Nanobody substitutions against a HipA N-terminal domain-containing protein

The target, a HipA N-terminal domain-containing protein from Actinomycetes: MTDLEALRRVRGADVYKAGCLAASITRAKGGGTEFAYLPGYSGDPVASTLPVDAAPVISASGSVPAFFAGLLPEGHRLTVLRRAVKTSVNDELSLLLAVGADAPGDVQVYPSADSS

The starting nanobody: QVQLQESGGGLVQAGGSLTLSCAVSGLTDSIRGYGWFRQAPGKEREFVAAIFRSVGLTYYTDSVKGRFTISRDNAKNTVFLQMNSLKPEDTAVYYCAALPRFSLIKISNSGSYNYWGQGTQVTVSS

Predicted complex (target, then binder):
């Protein structure tokens, strides 16, 4: 199994805003994801569409919130990435984990420190 | 309280191969991953590769993709950099570094790393 195939087994991600741990993205029942700010987080929102005091955001089957989908590569680079992750279904969290630790801007996405 | 010690550097001909090792000791539970950086004379330290401890996810700078492979052996607390098809431009001091669990910016930014080795010289002759 390639290192990128293993991302399909990662259950969650840590989201950093401007160097500070802000939120998590976890796989939800039914194949989607849940974005939630950490309890007590008081920094800037990760994105304008993700206000700090909002309820957790559930994304359908294979998706992450649009802000994070926007961090993915486009065009040919996305095609190469999907091939490398070997996802036969839509699995945006796995794609995000492959690139998110070096994403442009001040939001980075790392594999959860506590995920097995 | 993490210590890193690189080894395996030396002189190699262009086109050759070399394996660097990094022995990691101390409280490794605080470490999320590892990186290799390099610094050539007169240049800033630059990112080469990184790997996460738990998931084995890797990142590479473009100039080494397909030639270098980072790996780790968590049981032995060792990180490796396999360098193939070496070029004179790869000549540098190579540093191993540890990535903490908290307060992270980009994985390619040296500021993300909180513990560093002393470095090992790699010289690629033409």
């Amino acid at each position: 199994m390639t290192d990128l195939e293993a991302l399909r087994r990662v259950r969650g991600a840590d989201v950093y805003k401007a160097g500070c741990l802000a939120a998590s993205i976890t796989r939800a029942k039914g194949g989607g994801t849940e974005f939630a700010y950490l309890p007590g987080y008081s920094g800037d929102p990760v994105a304008s569409t993700l206000p700090v005091d909002a309820a957790p955001v559930i994304s359908a089957s294979g998706s992450v919130p649009a802000f994070f989908a926007g961090l993915l590569p486009e065009g040919h680079r996305l095609t190469v990435l999907r091939r490398a992750v070997k996802t036969s279904v839509n699995d945006e969290l796995s794609l995000l984990l492959a690139v998110g630790a070096d994403a442009p801007g001040d939001v980075q996405v790392y594999p959860s420190a506590d995920s097995s | 309280q993490v210590q890193l010690q690189e080894s395996g550097g030396g002189l190699v001909q262009a086109g050759g191969s070399l394996t660097l090792s990094c022995a990691v000791s101390g409280l490794t539970d605080s470490i999320r991953g590892y990186g290799w950086f390099r610094q050539a004379p007169g240049k800033e330290r630059e990112f080469v590769a990184a790997i996460f401890r738990s998931v084995g996810l890797t990142y590479y700078t473009d100039s080494v993709k397909g030639r270098f492979t980072i790996s780790r052996d968590n049981a032995k607390n060792t990180v490796f950099l396999q360098m193939n098809s070496l070029k004179p431009e790869d000549t540098a001091v190579y540093y191993c570094a540890a990535l903490p669990r908290f307060s992270l910016i980009k994985i390619s930014n040296s500021g993300s790393y909180n513990y560093w080795g002393q470095g090992t010289q790699v010289t690629v002759s033409s």

Residues are numbered sequentially along each chain, without an antibody scheme. The target's site combines strand residues Tyr16 and Tyr110, a loop carrying Ala101 and Asp102, and helical patches around Leu7 and Ala98. The binder's CDR3 runs along the strands and loop, CDR2 meets the helices, and CDR1 reaches target Asp14.

All structures and binding effects here are computed estimates that only experiments could confirm. Each variant is built on the parent sequence, the best binder so far, which stays in place unless a variant improves on it.

Variant 1. We change isoleucine 107 to methionine in CDR3. The isoleucine rests against target Ala101, Asp102 and Tyr110, and its backbone hydrogen-bonds to Ala101 and Tyr110. The binder bearing methionine is predicted to engage the target far less tightly than the parent sequence does. No reliable pose emerges, suggesting that this spot prefers a compact, branched side chain.

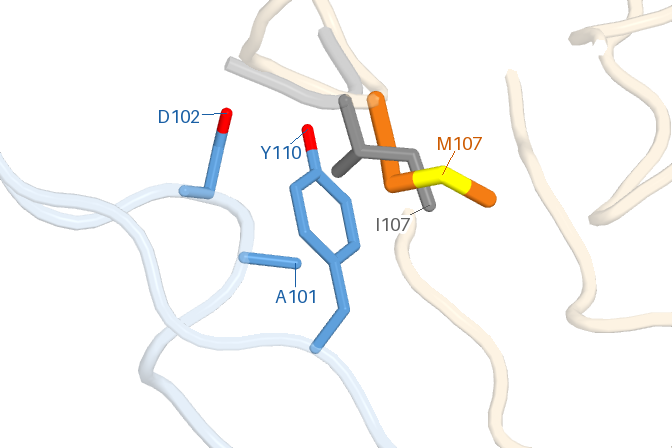
Isoleucine 107 to methionine, with the old side chain gray, the new one orange, and target Ala101, Asp102 and Tyr110 blue. Only one of the repeated predictions is pictured each time, with dashes for its possible hydrogen bonds; the text goes by what most predictions agree on, which may be fewer bonds.

Variant 2. Next is arginine 32 to alanine in CDR1. The arginine forms a salt bridge with target Asp14, hydrogen-bonds to Tyr16, and touches Tyr110 and Ala113. With alanine, computed binding comes out much weaker. The binder's placement is uncertain, probably because a methyl group cannot reach across these partners.

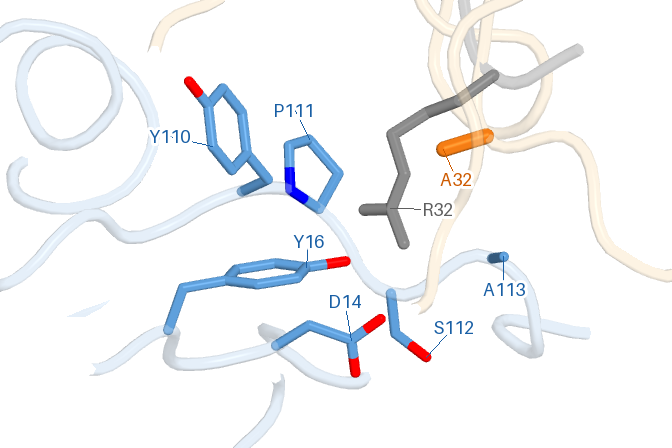
Arginine 32 to alanine, near target Asp14, Tyr16, Tyr110 and Ala113.

Variant 3. In CDR3 we change isoleucine 105 to tryptophan, where the backbone hydrogen-bonds to target Tyr110. The tryptophan form is predicted to grip the target far less tightly. It has no dependable pose; the large ring may disturb that backbone's approach.

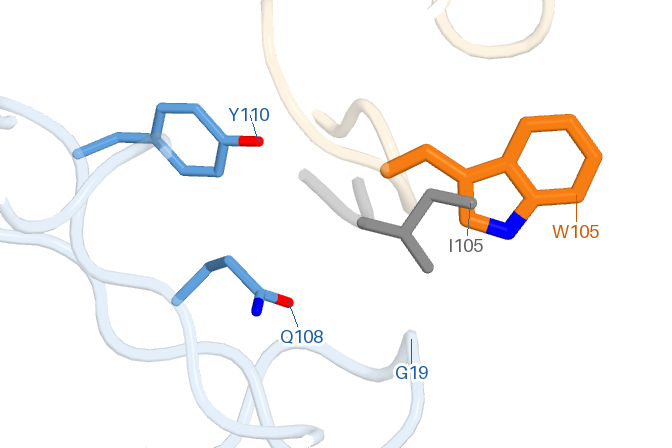
Isoleucine 105 to tryptophan, beside target Gly19, Gln108 and Tyr110.

Variant 4. Now take serine 108 to arginine. This CDR3 serine hydrogen-bonds to target Asp102 through both backbone and side chain. With arginine, the modelled hold on the target loosens sharply, leaving no clear pose. Although arginine complements the aspartate's charge, a short hydroxyl probably fits the geometry better.

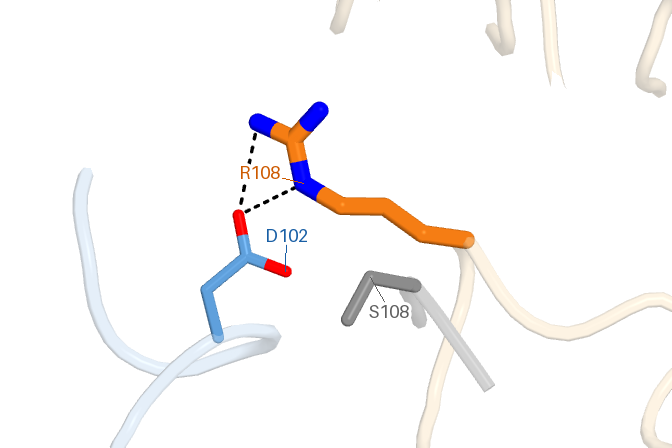
Serine 108 to arginine, beside target Asp102.

Variant 5. In CDR2 we change tyrosine 59 to valine. The tyrosine hydrogen-bonds to the target backbone at Leu97, Ala98 and Ala101 and lies along that stretch. The valine binder is predicted to underperform the parent sequence badly. Its pose is unresolved, plausibly because valine has neither the reach nor the hydroxyl.

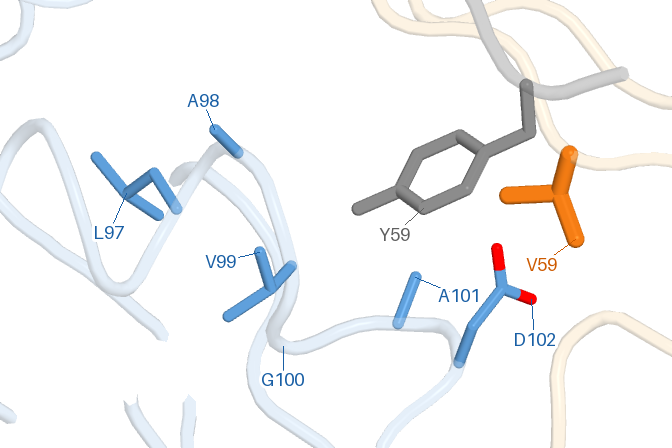
Tyrosine 59 to valine, with target Leu97 through Asp102.

Variant 6. We combine phenylalanine 52 to leucine, tyrosine 59 to phenylalanine and lysine 106 to glycine. Phe52 touches target Tyr110 and Pro111, Tyr59 bonds to the target backbone, and Lys106 meets target Gln108. Upon these substitutions, the complex is expected to form much less readily. No trustworthy pose remains. The missing hydroxyl, reduced packing or a floppier CDR3 could each contribute.

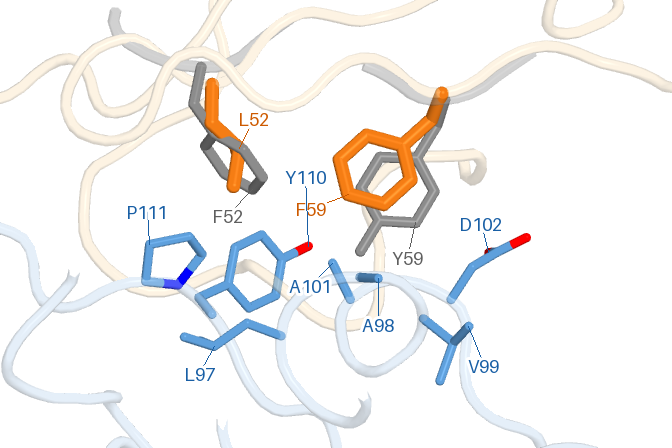
Tyrosine 59 to phenylalanine and phenylalanine 52 to leucine, overlaid on the parent pose near target Ala98, Ala101, Tyr110 and Pro111.

Variant 7. We change isoleucine 105 to lysine, at the backbone link to target Tyr110. The binder bearing lysine is predicted to engage the target far less tightly. No convincing pose appears; in this sequence, isoleucine may help shape the loop.

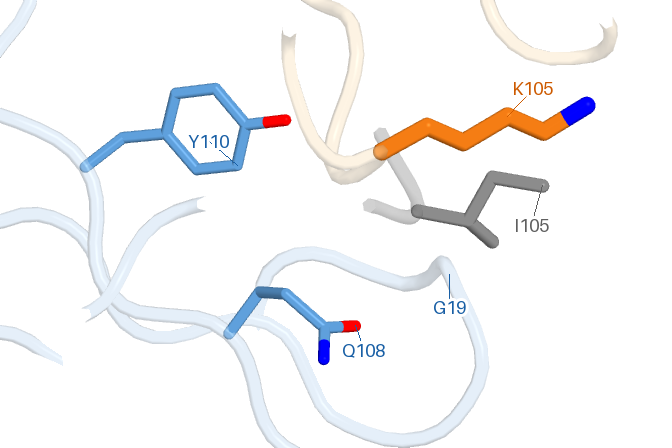
Isoleucine 105 to lysine, overlaid on the parent pose near target Gly19, Gln108 and Tyr110.

Variant 8. We combine glycine 56 to arginine, leucine 57 to phenylalanine and isoleucine 105 to tyrosine. Gly56 grazes target Asp3, Leu57 contacts target Leu7 and Pro111, and Ile105 bonds to target Tyr110. Computed binding comes out weaker than for the parent sequence. Arg56 pairs backbones with target Asp3, Phe57 meets target Tyr110 and Pro111, and Tyr105 touches target Cys20. The binder shifts, gaining a salt bridge from Lys65 to target Asp102 but losing Tyr59's bonds to target Leu97 and Ala98, apparently a poor trade.

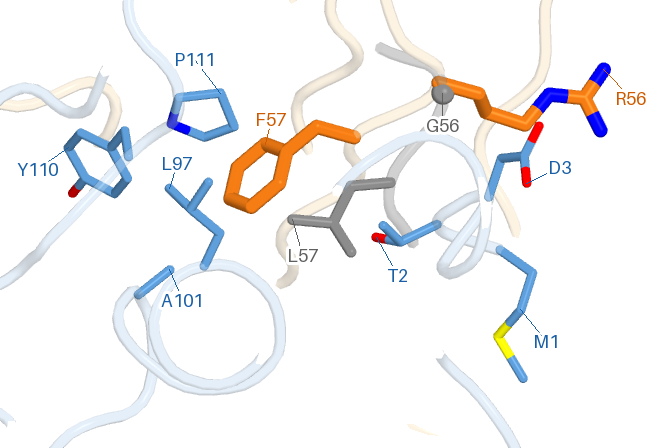
Leucine 57 to phenylalanine and glycine 56 to arginine, near target Asp3, Tyr110 and Pro111.

Variant 9. Next come glycine 56 to alanine, leucine 99 to tryptophan and arginine 101 to tyrosine. Gly56 and Leu99 brush target Asp3 and Tyr110 respectively, while Arg101's backbone bonds to target Tyr16. This form is predicted to grip much less tightly. Added bulk may be responsible, but without a credible pose we cannot locate the problem.

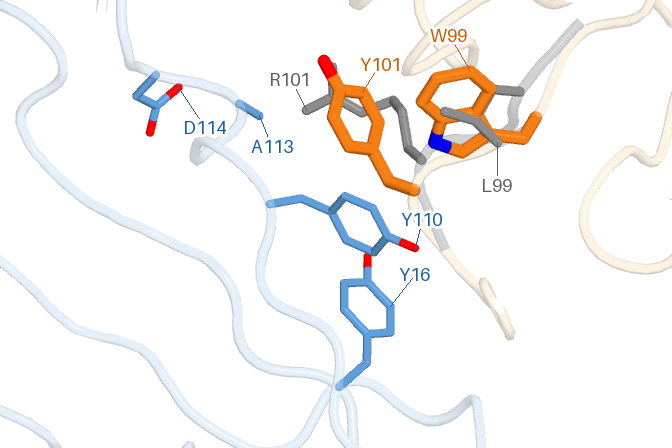
Arginine 101 to tyrosine and leucine 99 to tryptophan, near target Tyr16, Tyr110 and Ala113.

Variant 10. We change tyrosine 59 to methionine, phenylalanine 102 to proline and serine 108 to leucine. Tyr59 bonds to the target backbone, Phe102 skims target Tyr16, and Ser108 bonds to target Asp102. The modelled hold loosens greatly, and the pose is uncertain. Losing both hydroxyls is a plausible cause, though proline may also distort CDR3.

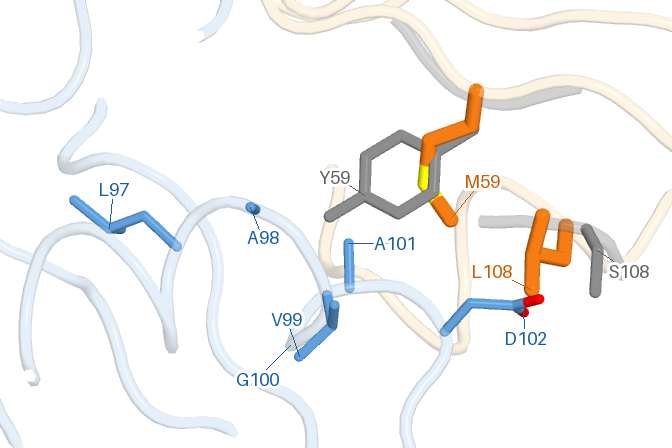
Tyrosine 59 to methionine and serine 108 to leucine, overlaid on the parent pose beside target Leu97 through Asp102.

Variant 11. We combine arginine 32 to tryptophan, leucine 57 to tryptophan and isoleucine 107 to leucine. Their original target partners include Asp14, Leu7 and Ala101, respectively. This binder is predicted to fall far short of the parent sequence. It finds no definite pose, perhaps because of crowding by the rings or altered branching at position 107.

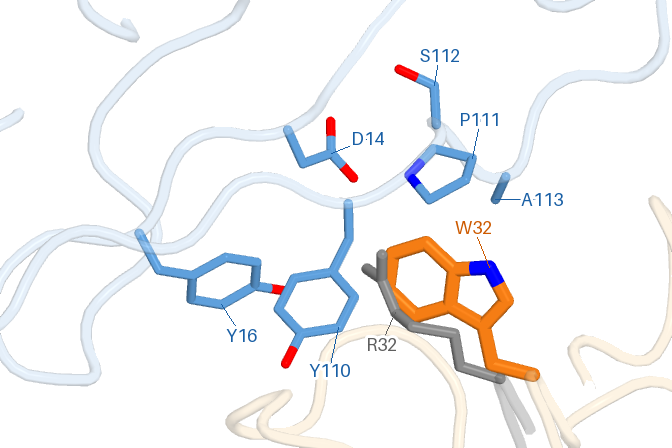
Arginine 32 to tryptophan, near target Asp14, Tyr16, Tyr110 and Ala113.

Variant 12. In CDR3 we change serine 103 to tyrosine. The serine only grazes target Tyr16 and Gly19. Upon this substitution, the complex is expected to form more readily. Tyr103 settles against target Gly19, whose lack of a side chain probably lets the ring lie close. This becomes the parent sequence.

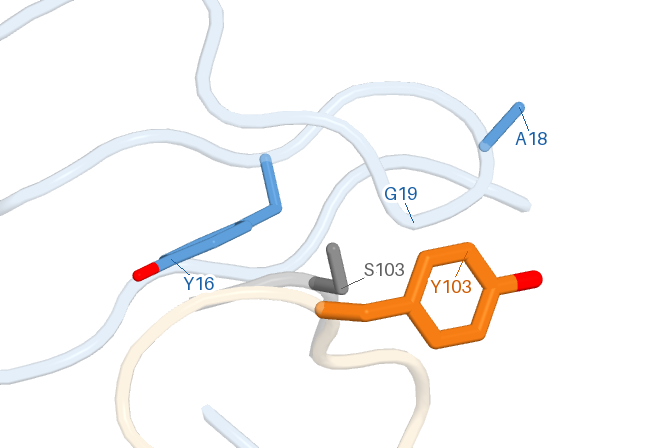
Serine 103 to tyrosine, beside target Tyr16, Ala18 and Gly19.

Variant 13. In CDR2 we change valine 55 to proline. The valine lightly touches target Leu7, Val10 and Pro111. The binder bearing proline is predicted to engage the target about as tightly as the parent sequence does. Pro55 rests on target Val10 and Pro111, while Tyr59 loses its bond to target Ala101. These effects may cancel, and valine stays.

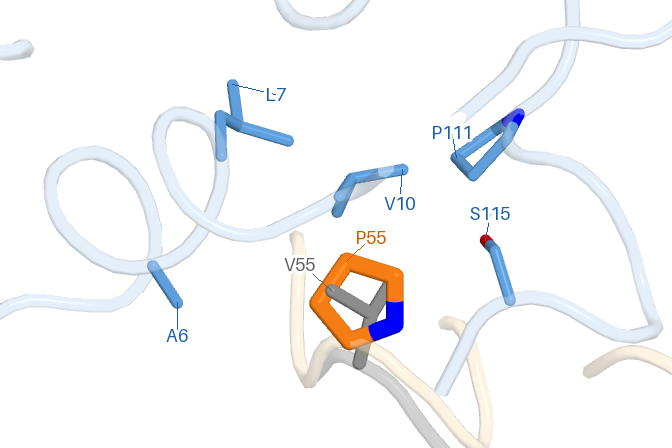
Valine 55 to proline, near target Leu7, Val10 and Pro111.

Variant 14. We combine arginine 53 to tryptophan, leucine 57 to valine and isoleucine 105 to lysine. Arg53 has no persistent target contact, Leu57 now only brushes the target's helices and Pro111, and Ile105 bonds to target Tyr110. Computed binding comes out stronger, and all three carry forward. Val57 nestles against target Leu7 and Pro111, Lys105 keeps the backbone bond and adds target Gly19, and Trp53 finds no lasting partner. Tyr103 gains target Cys20, while Tyr59 loses bonds to target Ala98 and Ala101. Since lysine alone does poorly in variant 7, its effect seems to depend on the surrounding sequence.

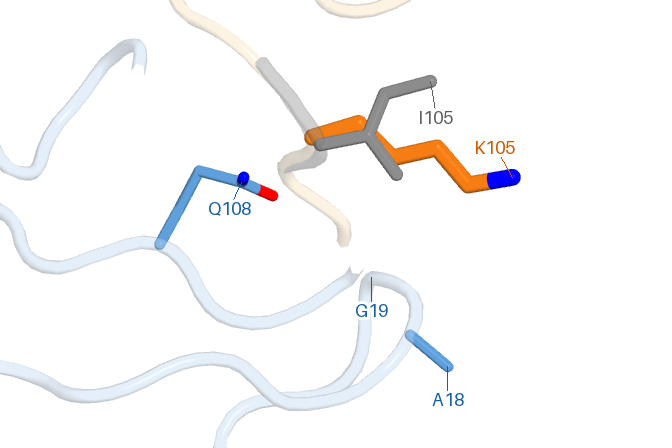
Isoleucine 105 to lysine, beside target Ala18, Gly19 and Gln108.

Variant 15. We change tyrosine 34 to phenylalanine in CDR1, with proline 100 to aspartate and glycine 111 to glutamate in CDR3. None of the originals consistently touches the target. This form is predicted to grip more tightly and becomes the parent sequence. The replacements make no steady contact either. Val55 gains target Val10, while Arg32 loses its salt bridge and hydrogen bonds, so the contacts do not explain the gain.

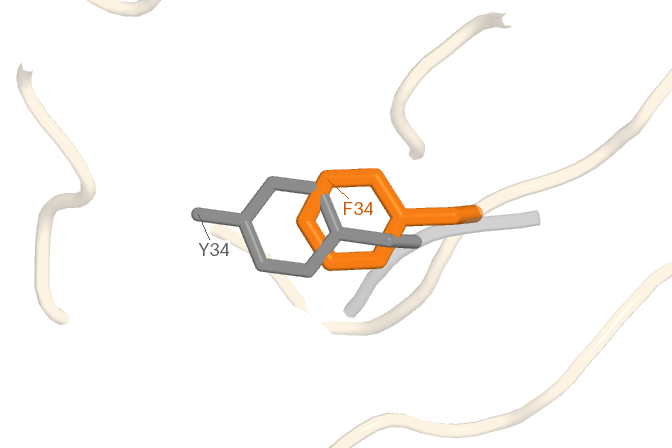
Tyrosine 34 to phenylalanine, with no target residue close enough to draw.

Variant 16. Next are serine 54 to glutamine, arginine 101 to glutamate and leucine 104 to tryptophan. Ser54 skims target Ser112 and Ser115, and Arg101's backbone bonds to target Tyr16. Leu104 lies against target Tyr16 and Tyr110 and pairs backbones with Gly19. The modelled hold loosens sharply. Trp104 keeps those contacts, but Glu101 loses the bond, Gln54 lacks a steady partner, and Lys105 leaves target Gly19. Charge reversal or extra bulk may unsettle CDR3.

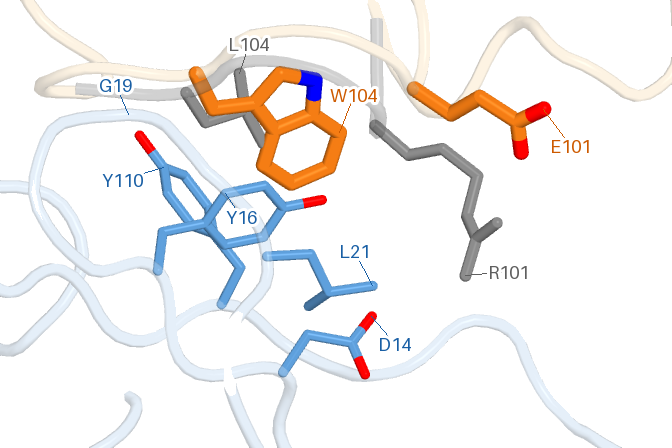
Leucine 104 to tryptophan and arginine 101 to glutamate, near target Asp14, Tyr16, Gly19 and Tyr110.

Variant 17. We change asparagine 114 to alanine, at a CDR3 position without lasting target contact. The alanine binder is predicted to outbind the parent sequence, and replaces it. Alanine adds no contact to explain this; an effect on loop shape is possible.

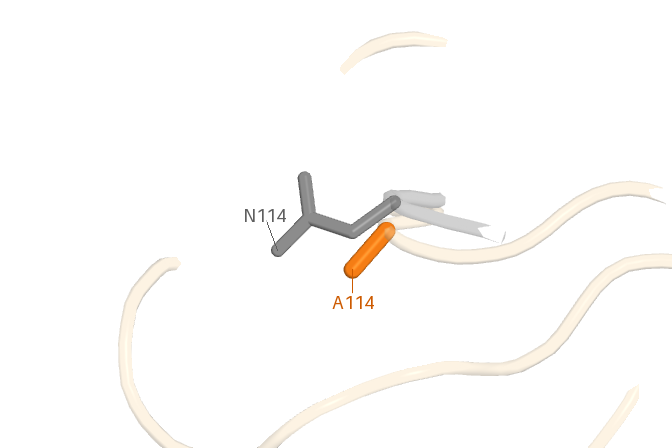
Asparagine 114 to alanine, with no target residue near enough to show.

Variant 18. We combine valine 57 to isoleucine, leucine 104 to phenylalanine and lysine 105 to asparagine. Val57 touches target Leu4 and Leu7, Leu104 meets target Tyr16 and Tyr110, and Lys105 lies against target Ala18 and Gly19. Upon these substitutions, the complex is expected to form far less readily. No reliable pose results, suggesting that at least one of these positions is sensitive to side-chain shape.

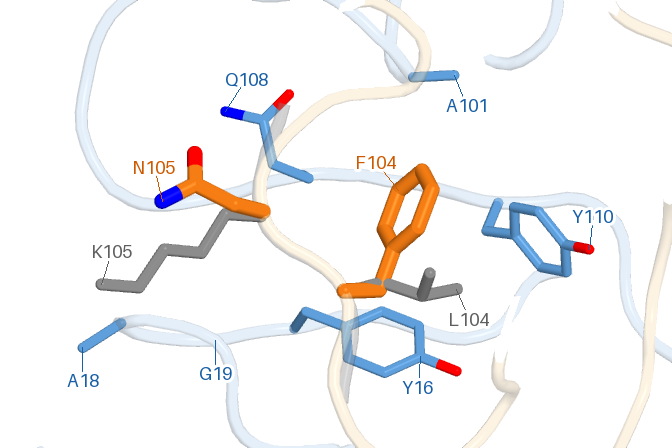
Leucine 104 to phenylalanine and lysine 105 to asparagine, near target Tyr16, Ala18, Gly19 and Tyr110.

The best design overall is variant 17: QVQLQESGGGLVQAGGSLTLSCAVSGLTDSIRGFGWFRQAPGKEREFVAAIFWSVGVTYYTDSVKGRFTISRDNAKNTVFLQMNSLKPEDTAVYYCAALDRFYLKKISNSESYAYWGQGTQVTVSS

It carries Phe34, Trp53, Val57, Asp100, Tyr103, Lys105, Glu111 and Ala114. Its interface is modelled with confidence, and its predicted binding is far stronger than the starting nanobody's.

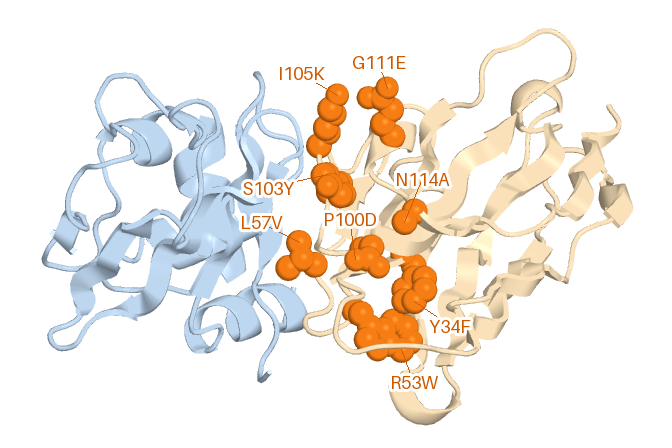
The final complex, with the target pale blue, the binder pale orange, and side chains that differ from the start as orange spheres.

So what does this target want? The predictions favor a CDR3 whose backbone, at positions 101, 104, 105, 107 and 108, hydrogen-bonds to target Tyr16, Gly19, Tyr110, Ala101 and Asp102. Along that binder loop, they favor branched, hydrophobic Ile107, the small hydroxyl of Ser108, a tyrosine ring at 103 and, away from the interface, alanine at 114. Leu104 covers the target's two tyrosines, though it is never tested alone.

In CDR2, the favored design places Tyr59's ring and hydroxyl along the target backbone, Phe52 against target Tyr110 and Pro111, and compact hydrophobic residues at 55 and 57 against the first helix. In CDR1, long Arg32 is preferred to alanine, although its salt bridge appears dispensable.

The predictions argue against shortening binder residues 32 or 59, or placing tryptophan at 105, methionine at 107 or arginine at 108. Lysine at 105 is accepted only alongside other substitutions, so judge it within the sequence that carries it.